A histidine on one helix of a sulfurtransferase from a Magnetococcales bacterium sat at the heart of this binding site, with a hydrophobic patch on one side and an arginine on the other. A 91-residue minibinder was modelled against it. All structures and binding effects described here were computed, and none was measured.

Target: MNAVTAQELKSLINQSGVVLLDVREDEEVQKRPFEGVNLIHIPMQQVPANLKLLEDYKQIVVACVVGGRSAHVCEFLNTQGFDNVSNLIGGITAWEEQ

Starting binder: NNEEEKEYKYTKKEAKEILGFIKSLAKMIEKKIKKTKSEKKKLKYYQELFEVYSRFLPPLDGGGEGIEAKELMKELEEDRENVKKEIKKIQ

The predicted pose of the binder on its target:
């Protein structure tokens, strides 16, 4: 499974075709939003039913609070044929270091 | 002391969310099993279900929340063994 740090994501997120997939619940996103990133929000339980929304990106970085939930989503997406999926190490917690 | 191998800790909420996700994936495959009449496809779906229970389980090593996570892991391990038995019936 591929992974990126928050520093690496900072360099990647402005590139064409790169998106952050936030798999947290609605309340978590409202409380601690990712700022300044190209984002799609799909709560983890809804990802299997919404794969079509993910088909057009060059790279998908998956994030949650600390990286646990997003790691499982990355593994699932790999089994569904998504080759350009990376887990955000440390999730929004690491991202908020700014 | 136990080994200090783990640096990753799930909260109780996260463990439940991850295990719920695993159960959701399993239910999708179980629907396919119920719909198929082909023994060959049914075997393939049971093997996929076994993979879900085997590959997606989180490392739930934790201090204070170990009992609840331990019980949830036990349930999934039992489900995995039941799937293994179904595979043997077909093979």
């Amino acid at each position: 499974m591929n992974a990126v740090t928050a520093q690496e994501l900072k360099s990647l997120i402005n590139q064409s075709g790169v998106v952050l997939l936030d798999v947290r619940e609605d309340e978590e996103v409202q409380k601690r939003p990712f700022e300044g990133v190209n984002l799609i929000h799909i709560p983890m339980q809804q990802v299997p039913a919404n794969l079509k929304l993910l088909e057009d990106y060059k790279q998908i970085v998956v994030a949650c609070v600390v990286g646990g939930r997003s790691a499982h989503v990355c593994e699932f997406l790999n089994t569904q044929g998504f080759d350009n999926v990376s887990n955000l190490i440390g999730g929004i917690t690491a991202w908020e270091e700014q | 002391n136990n080994e200090e191998e783990k640096e990753y800790k799930y909260t109780k909420k996260e463990a439940k969310e991850i295990l719920g996700f695993i159960k959701s994936l399993a239910k999708m495959i179980e629907k396919k099993i119920k719909k198929t009449k082909s023994e060959k496809k049914k075997l393939k779906y049971y093997q996929e279900l076994f993979e879900v229970y085997s590959r997606f389980l989180p490392p739930l090593d934790g201090g204070g929340e170990g009992i609840e996570a331990k019980e949830l892991m036990k349930e999934l391990e039992e489900d995995r063994e039941n799937v293994k038995k179904e595979i043997k019936k077909i093979q």

That histidine was the target's His72. Each candidate carried substitutions in the binder and was compared with the reference, the best design up to that point.

## Candidate 1

E14R+L25N changed Glu14, which grazed target Val66 and Arg69, and Leu25, which packed on target Pro48 and Phe76. Binding was predicted to weaken. No reliable pose emerged, perhaps because polar asparagine suited those hydrophobic rings poorly or Arg14 repelled Arg69.

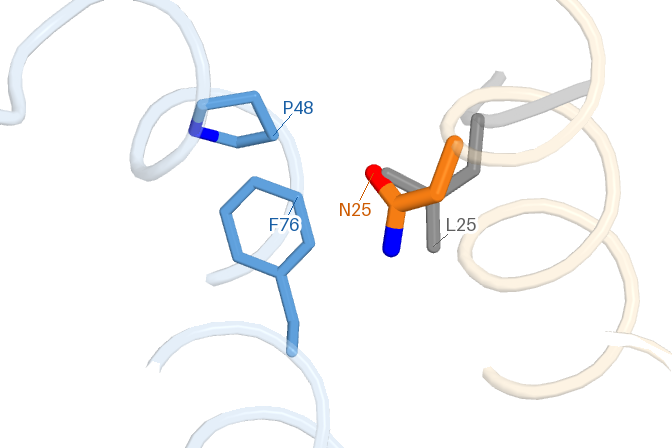
L25N beside target Pro48 and Phe76, with the old side chain gray, the new one orange and target residues blue. Only one of the repeated predictions is pictured each time, with dashes for its possible hydrogen bonds; a bond that most other predictions lack is treated as absent in the text.

## Candidate 2

E14F+F21N+S24G+L25F revisited both positions and added Ser24, which brushed target Gln45, and Phe21, which lay against target Met44, Pro48, His72, Val73 and Phe76. Modelled binding moved downward. The binder's placement was uncertain, and losing the broad Phe21 contact was one plausible cause.

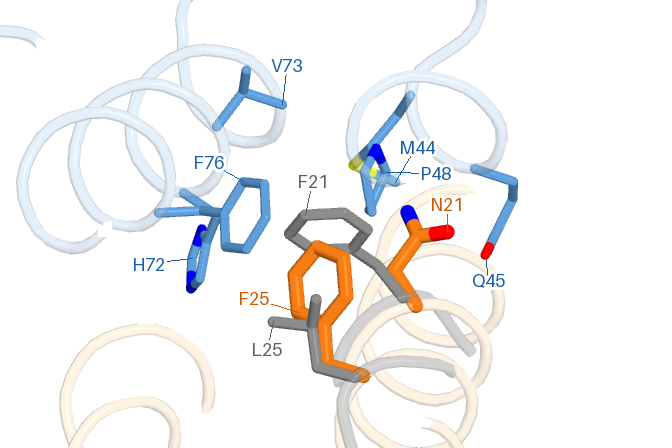
F21N+L25F overlaid on the earlier pose, near target Met44, Pro48, His72 and Phe76.

## Candidate 3

In E14K+G20H+F56H, Glu14 had skimmed target Arg69 and Gly20 target Gln45. Phe56 had packed on target Glu75 and Phe76, with a backbone hydrogen bond to His72. Predicted affinity was lower. Without a dependable pose, the cause remained open.

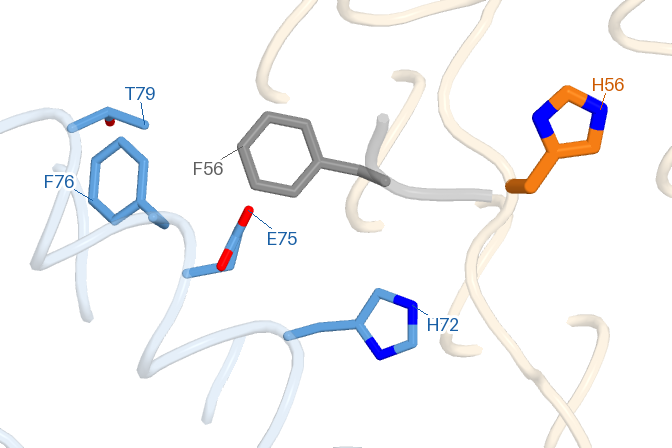
F56H overlaid on the earlier pose, near target His72, Glu75 and Phe76.

## Candidate 4

F21E+S24H+F56N replaced both interface phenylalanines and the serine beside target Gln45. The computed grip was about the same as before. The pose differed, however: Glu21 and His24 had no lasting contacts, while Asn56 reached target Thr93 and hydrogen-bonded to Glu97. The tie therefore said little about the original interface, and the reference stayed.

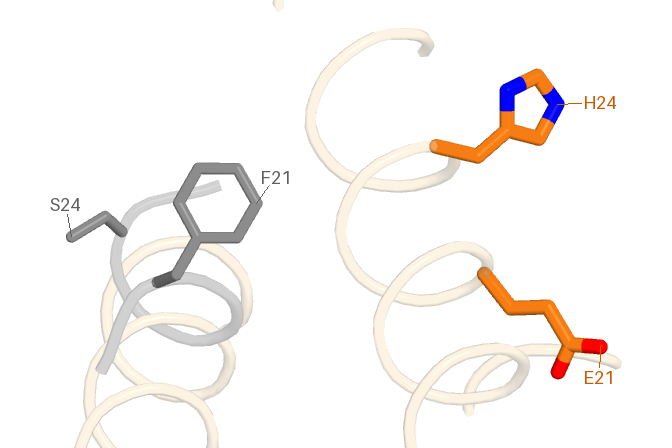
F21E+S24H with the old binder overlaid on the new pose and no target residue near enough to draw.

## Candidate 5

I18S+F21S+P58S put serines at three positions that touched target His72, with Ile18 also packing on target Arg69. This binder was expected to bind less strongly. It found no convincing pose, probably because small polar side chains could not replace so much hydrophobic surface.

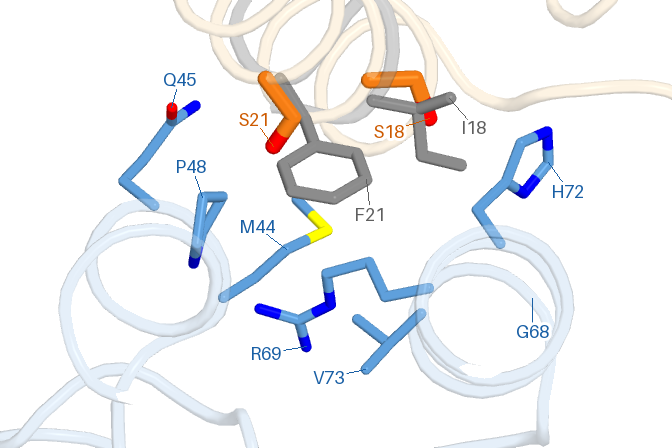
F21S+I18S overlaid on the earlier pose, near target Met44, Arg69 and His72.

## Candidate 6

Y8W+F21W+S24V+M28V altered Phe21 and Ser24 again, along with Tyr8, which rested on target Val66 and Gly68, and Met28, on target Pro48. The prediction was for weaker binding. No pose was trustworthy. All the new residues were hydrophobic, suggesting that shape mattered too.

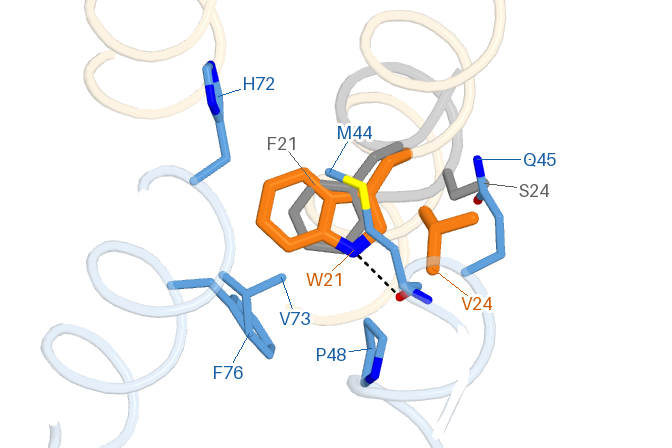
F21W+S24V near target Met44, Gln45, Pro48 and Phe76.

## Candidate 7

Y10L+E17K+I18V changed Tyr10, which grazed target Gly68 and His72, and Ile18, on target Arg69 and His72. Glu17 had formed a salt bridge with Arg69, though it also lay near the target's like-charged Glu25 and Glu28. In the model, binding declined. The pose was unresolved, and reversing the charge facing Arg69 may have contributed.

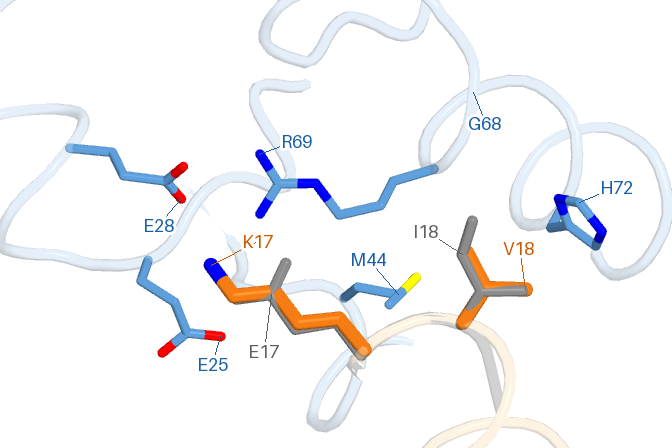
E17K+I18V overlaid on the earlier pose, near target Glu25, Glu28, Arg69 and His72.

## Candidate 8

S24I+E39K replaced Ser24, barely in reach of target Gln45, and Glu39, which had no stable target contact. Predicted affinity was far higher, and this became the reference. Ile24 packed on target Gln45 and Pro48, while Lys39 stayed clear, so a larger hydrophobic patch was the likelier explanation. Binder Ile18 also gained target Met44, although Phe56 lost some packing.

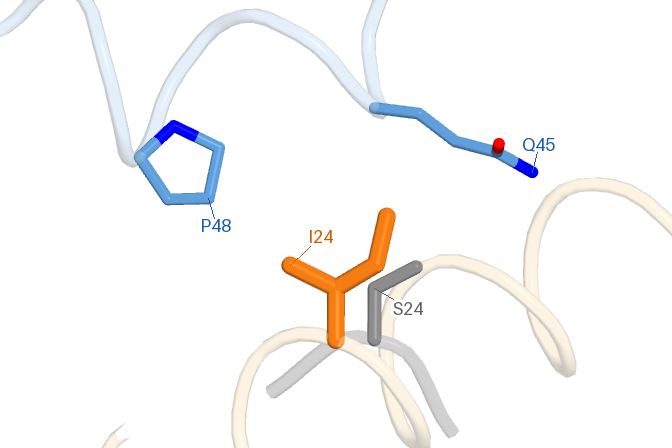
S24I beside target Gln45 and Pro48.

## Candidate 9

G20K+E48L changed Gly20, at the edge of target Gln45, and binder Glu48, which had no steady partner. The modelled grip was much looser. Lys20 only grazed Gln45, while Leu48 packed on target Thr79 in a shifted pose. That shift may have been costly, since binder Glu14 lost its packing on target Arg69, and Ile18 on Met44.

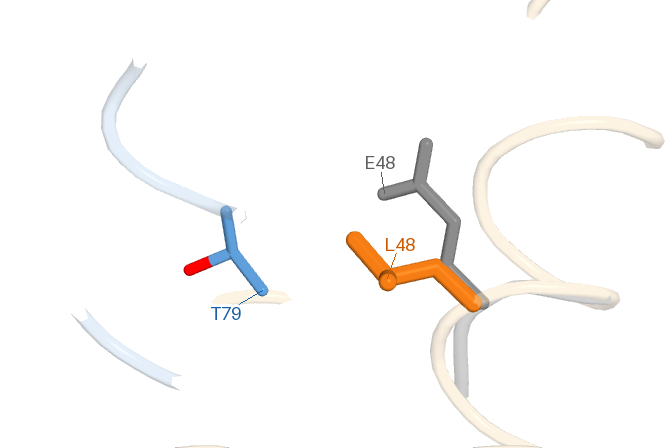
E48L near target Thr79, with the old binder overlaid on the new pose.

## Candidate 10

I18V+R55Y altered Ile18, now on target Met44, Arg69 and His72, and Arg55, which formed a salt bridge with target Glu75 and a hydrogen bond to its backbone. The binder was predicted to bind far less strongly. The shorter Val18 no longer reached Arg69, and neutral Tyr55 merely brushed target Glu75 and Thr79. Either loss could have been responsible.

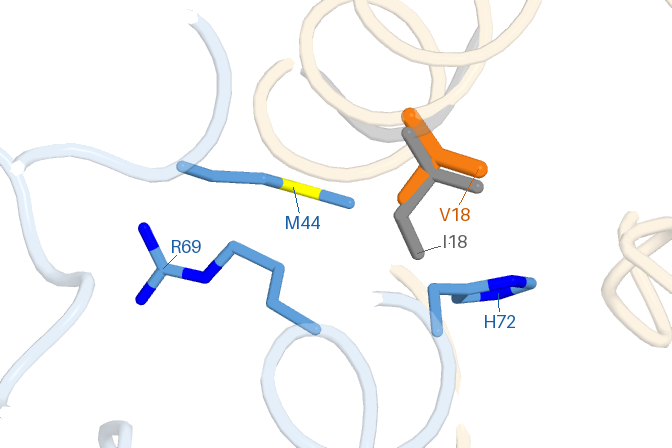
I18V beside target Met44, Arg69 and His72.

## Candidate 11

E5I+K12P+G20K changed Glu5 and Lys12, neither in steady contact with the target, and Gly20 beside target Gln45. Binding was predicted to improve, and all three were carried forward. The new side chains added no firm contacts to explain it. Elsewhere, binder Phe21 and Phe56 gained backbone hydrogen bonds with target Gln45 and His72, respectively. Lys20 had now appeared in both a loss and a gain, so its own effect was unclear.

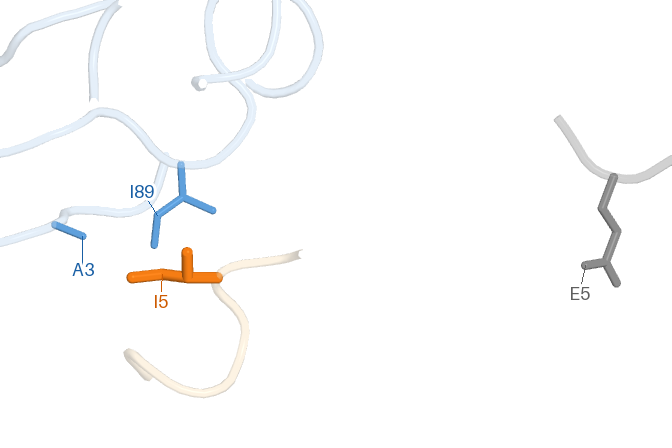
E5I near target Ala3 and Ile89, with the old binder overlaid on the new pose.

## Candidate 12

E4N+E14M+E17R+I18F replaced the noncontacting Glu4 and three residues that packed on target Arg69. Computed binding fell steeply. No credible pose remained. Removing two nearby acids and adding an arginine probably made a poor match for that positive charge.

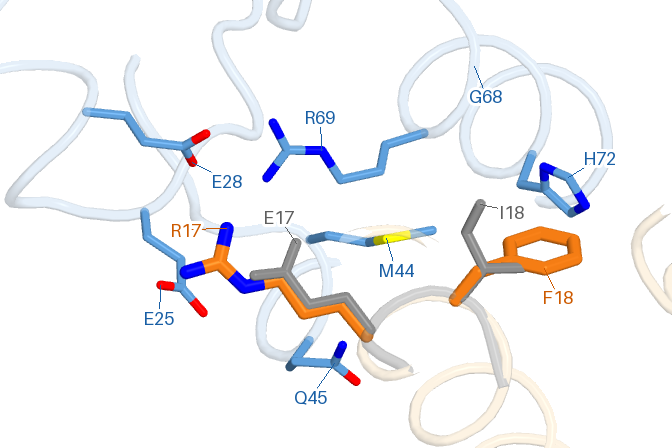
E17R+I18F overlaid on the earlier pose, near target Glu25, Met44, Arg69 and His72.

## Candidate 13

K13A+E17Q+F21M changed Lys13 and Glu17, which formed salt bridges with target Glu28 and Arg69, respectively, and Phe21 in the hydrophobic patch. Predicted affinity was much lower. Ala13 lost contact, Gln17 offered Arg69 only a hydrogen bond, and Met21 kept target Met44 and Pro48 but missed His72, Val73 and Phe76. Even these mild replacements seemed to give up too much charge pairing and packing together.

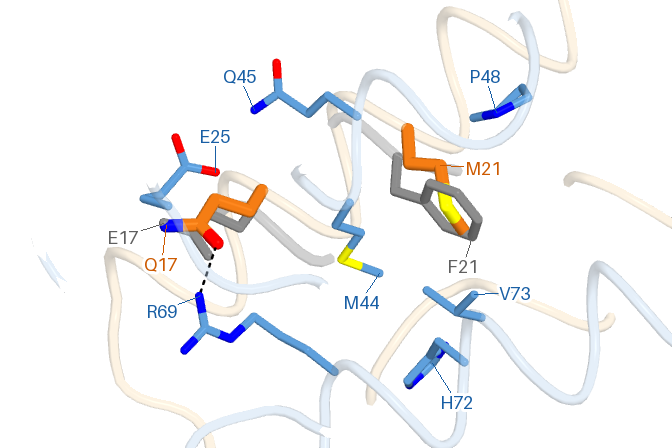
F21M+E17Q near target Glu25, Met44, Pro48 and Arg69.

## Candidate 14

I5V+E14F+E17K+P58A altered the noncontacting Ile5, both glutamates against target Arg69, and Pro58, now only grazing target His72. The expected grip was far looser. The binder could not be placed reliably, as with the earlier candidates carrying a positive residue at position 17.

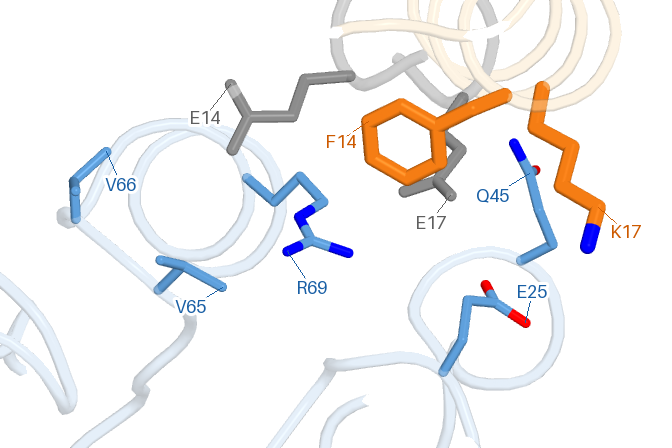
E17K+E14F near target Glu25, Val66 and Arg69.

## Candidate 15

Y10N+I24S+M28Y replaced Tyr10, which packed on target Gly68 and His72, and Ile24 and Met28, both on target Pro48. The binder was modelled as binding much less strongly. Asn10 and Ser24 barely reached the target, and Tyr28 made no lasting contact. Uncovering Pro48 likely hurt, consistent with the earlier gain that accompanied Ile24.

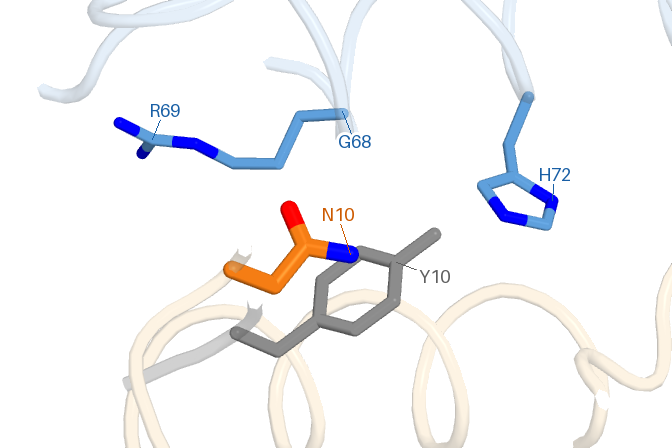
Y10N near target Gly68, Arg69 and His72.

## Candidate 16

K9P+N82K changed two residues without steady target contacts. Binding was predicted to stay about the same, and neither was retained. Pro9 packed on target Val66 and made a backbone hydrogen bond with Gly68, while Lys82 remained unengaged. Losses may have offset this: binder Tyr10 left target His72, and Lys13 lost its salt bridge.

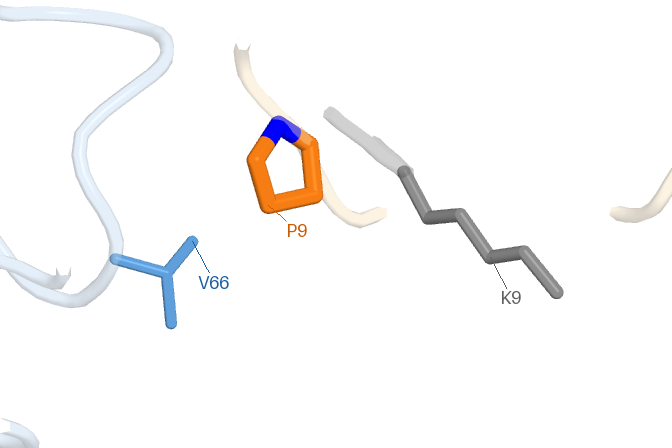
K9P beside target Val66.

## Candidate 17

E14W+F21I+F56I replaced the glutamate on target Arg69 and both phenylalanines that packed on target His72 and Phe76. Modelled binding dropped sharply. No pose was convincing. Branched isoleucines may have been poor substitutes for flat rings, though Trp14 could also have interfered.

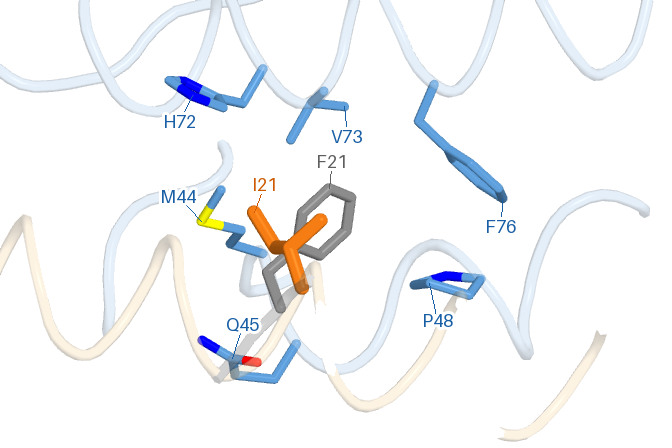
F21I overlaid on the earlier pose, near target Met44, Pro48, His72 and Phe76.

## Candidate 18

N1S+K9P+L25V+P58A changed the noncontacting Asn1 and Lys9, Leu25 on target Pro48 and Phe76, and Pro58 at the edge of target His72. Predicted affinity was higher, making this the reference. Val25 kept only Phe76 and Ala58 lost contact, but Pro9 again engaged target Val66 and Gly68. Ser1 made a backbone hydrogen bond with target Ala3, and binder Tyr8 gained target Met1, Asn87 and Ile89. Since Pro9 had appeared in a tie, the added contacts along the target's strands were a plausible source of the gain.

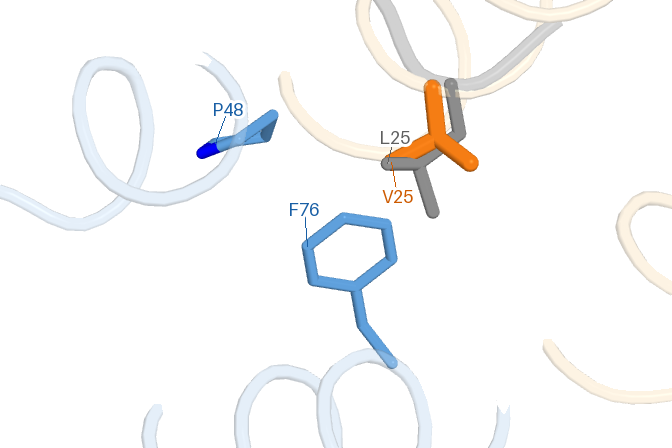
L25V near target Pro48 and Phe76.

## The resulting design

The best design overall was candidate 18, carrying N1S+E5I+K9P+K12P+G20K+S24I+L25V+E39K+P58A. It had a confidently modelled interface and was predicted to bind far better than the starting binder.

Final binder: SNEEIKEYPYTPKEAKEILKFIKIVAKMIEKKIKKTKSKKKKLKYYQELFEVYSRFLAPLDGGGEGIEAKELMKELEEDRENVKKEIKKIQ

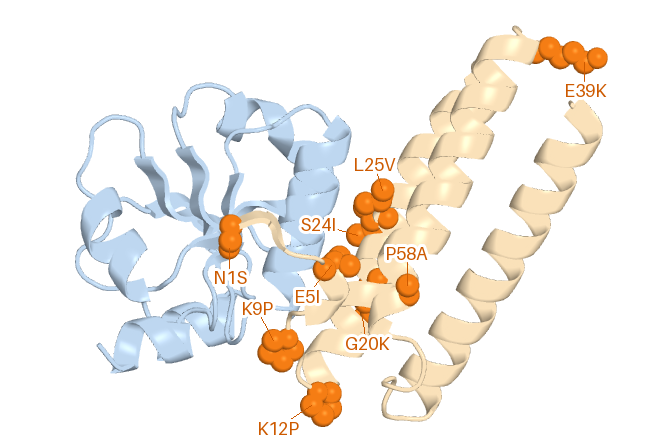
The final complex, with the target pale blue, the binder pale orange and side chains differing from the start as orange spheres.

Because substitutions always came in groups, the lessons were inferences. The predictions favored a hydrophobic center, with phenylalanines at binder positions 21 and 56 against target His72 and Phe76, and Ile18 spanning target Met44, Arg69 and His72. Ile24 and Met28 covered target Pro48, while position 25 accommodated leucine or valine.

Around that center, they favored complementary charges: binder Glu14 and Glu17 for target Arg69, and binder Arg55 for target Glu75. They also favored an N-terminal strand pairing with the backbone of target Met1 and Ala3, followed by a loop packing through Ile5, Tyr8 and Pro9. The changes to avoid, by these predictions, were positive residues at 14 or 17, shrinking Ile18 or Ile24, and replacing either phenylalanine, which never matched the reference except in a different pose.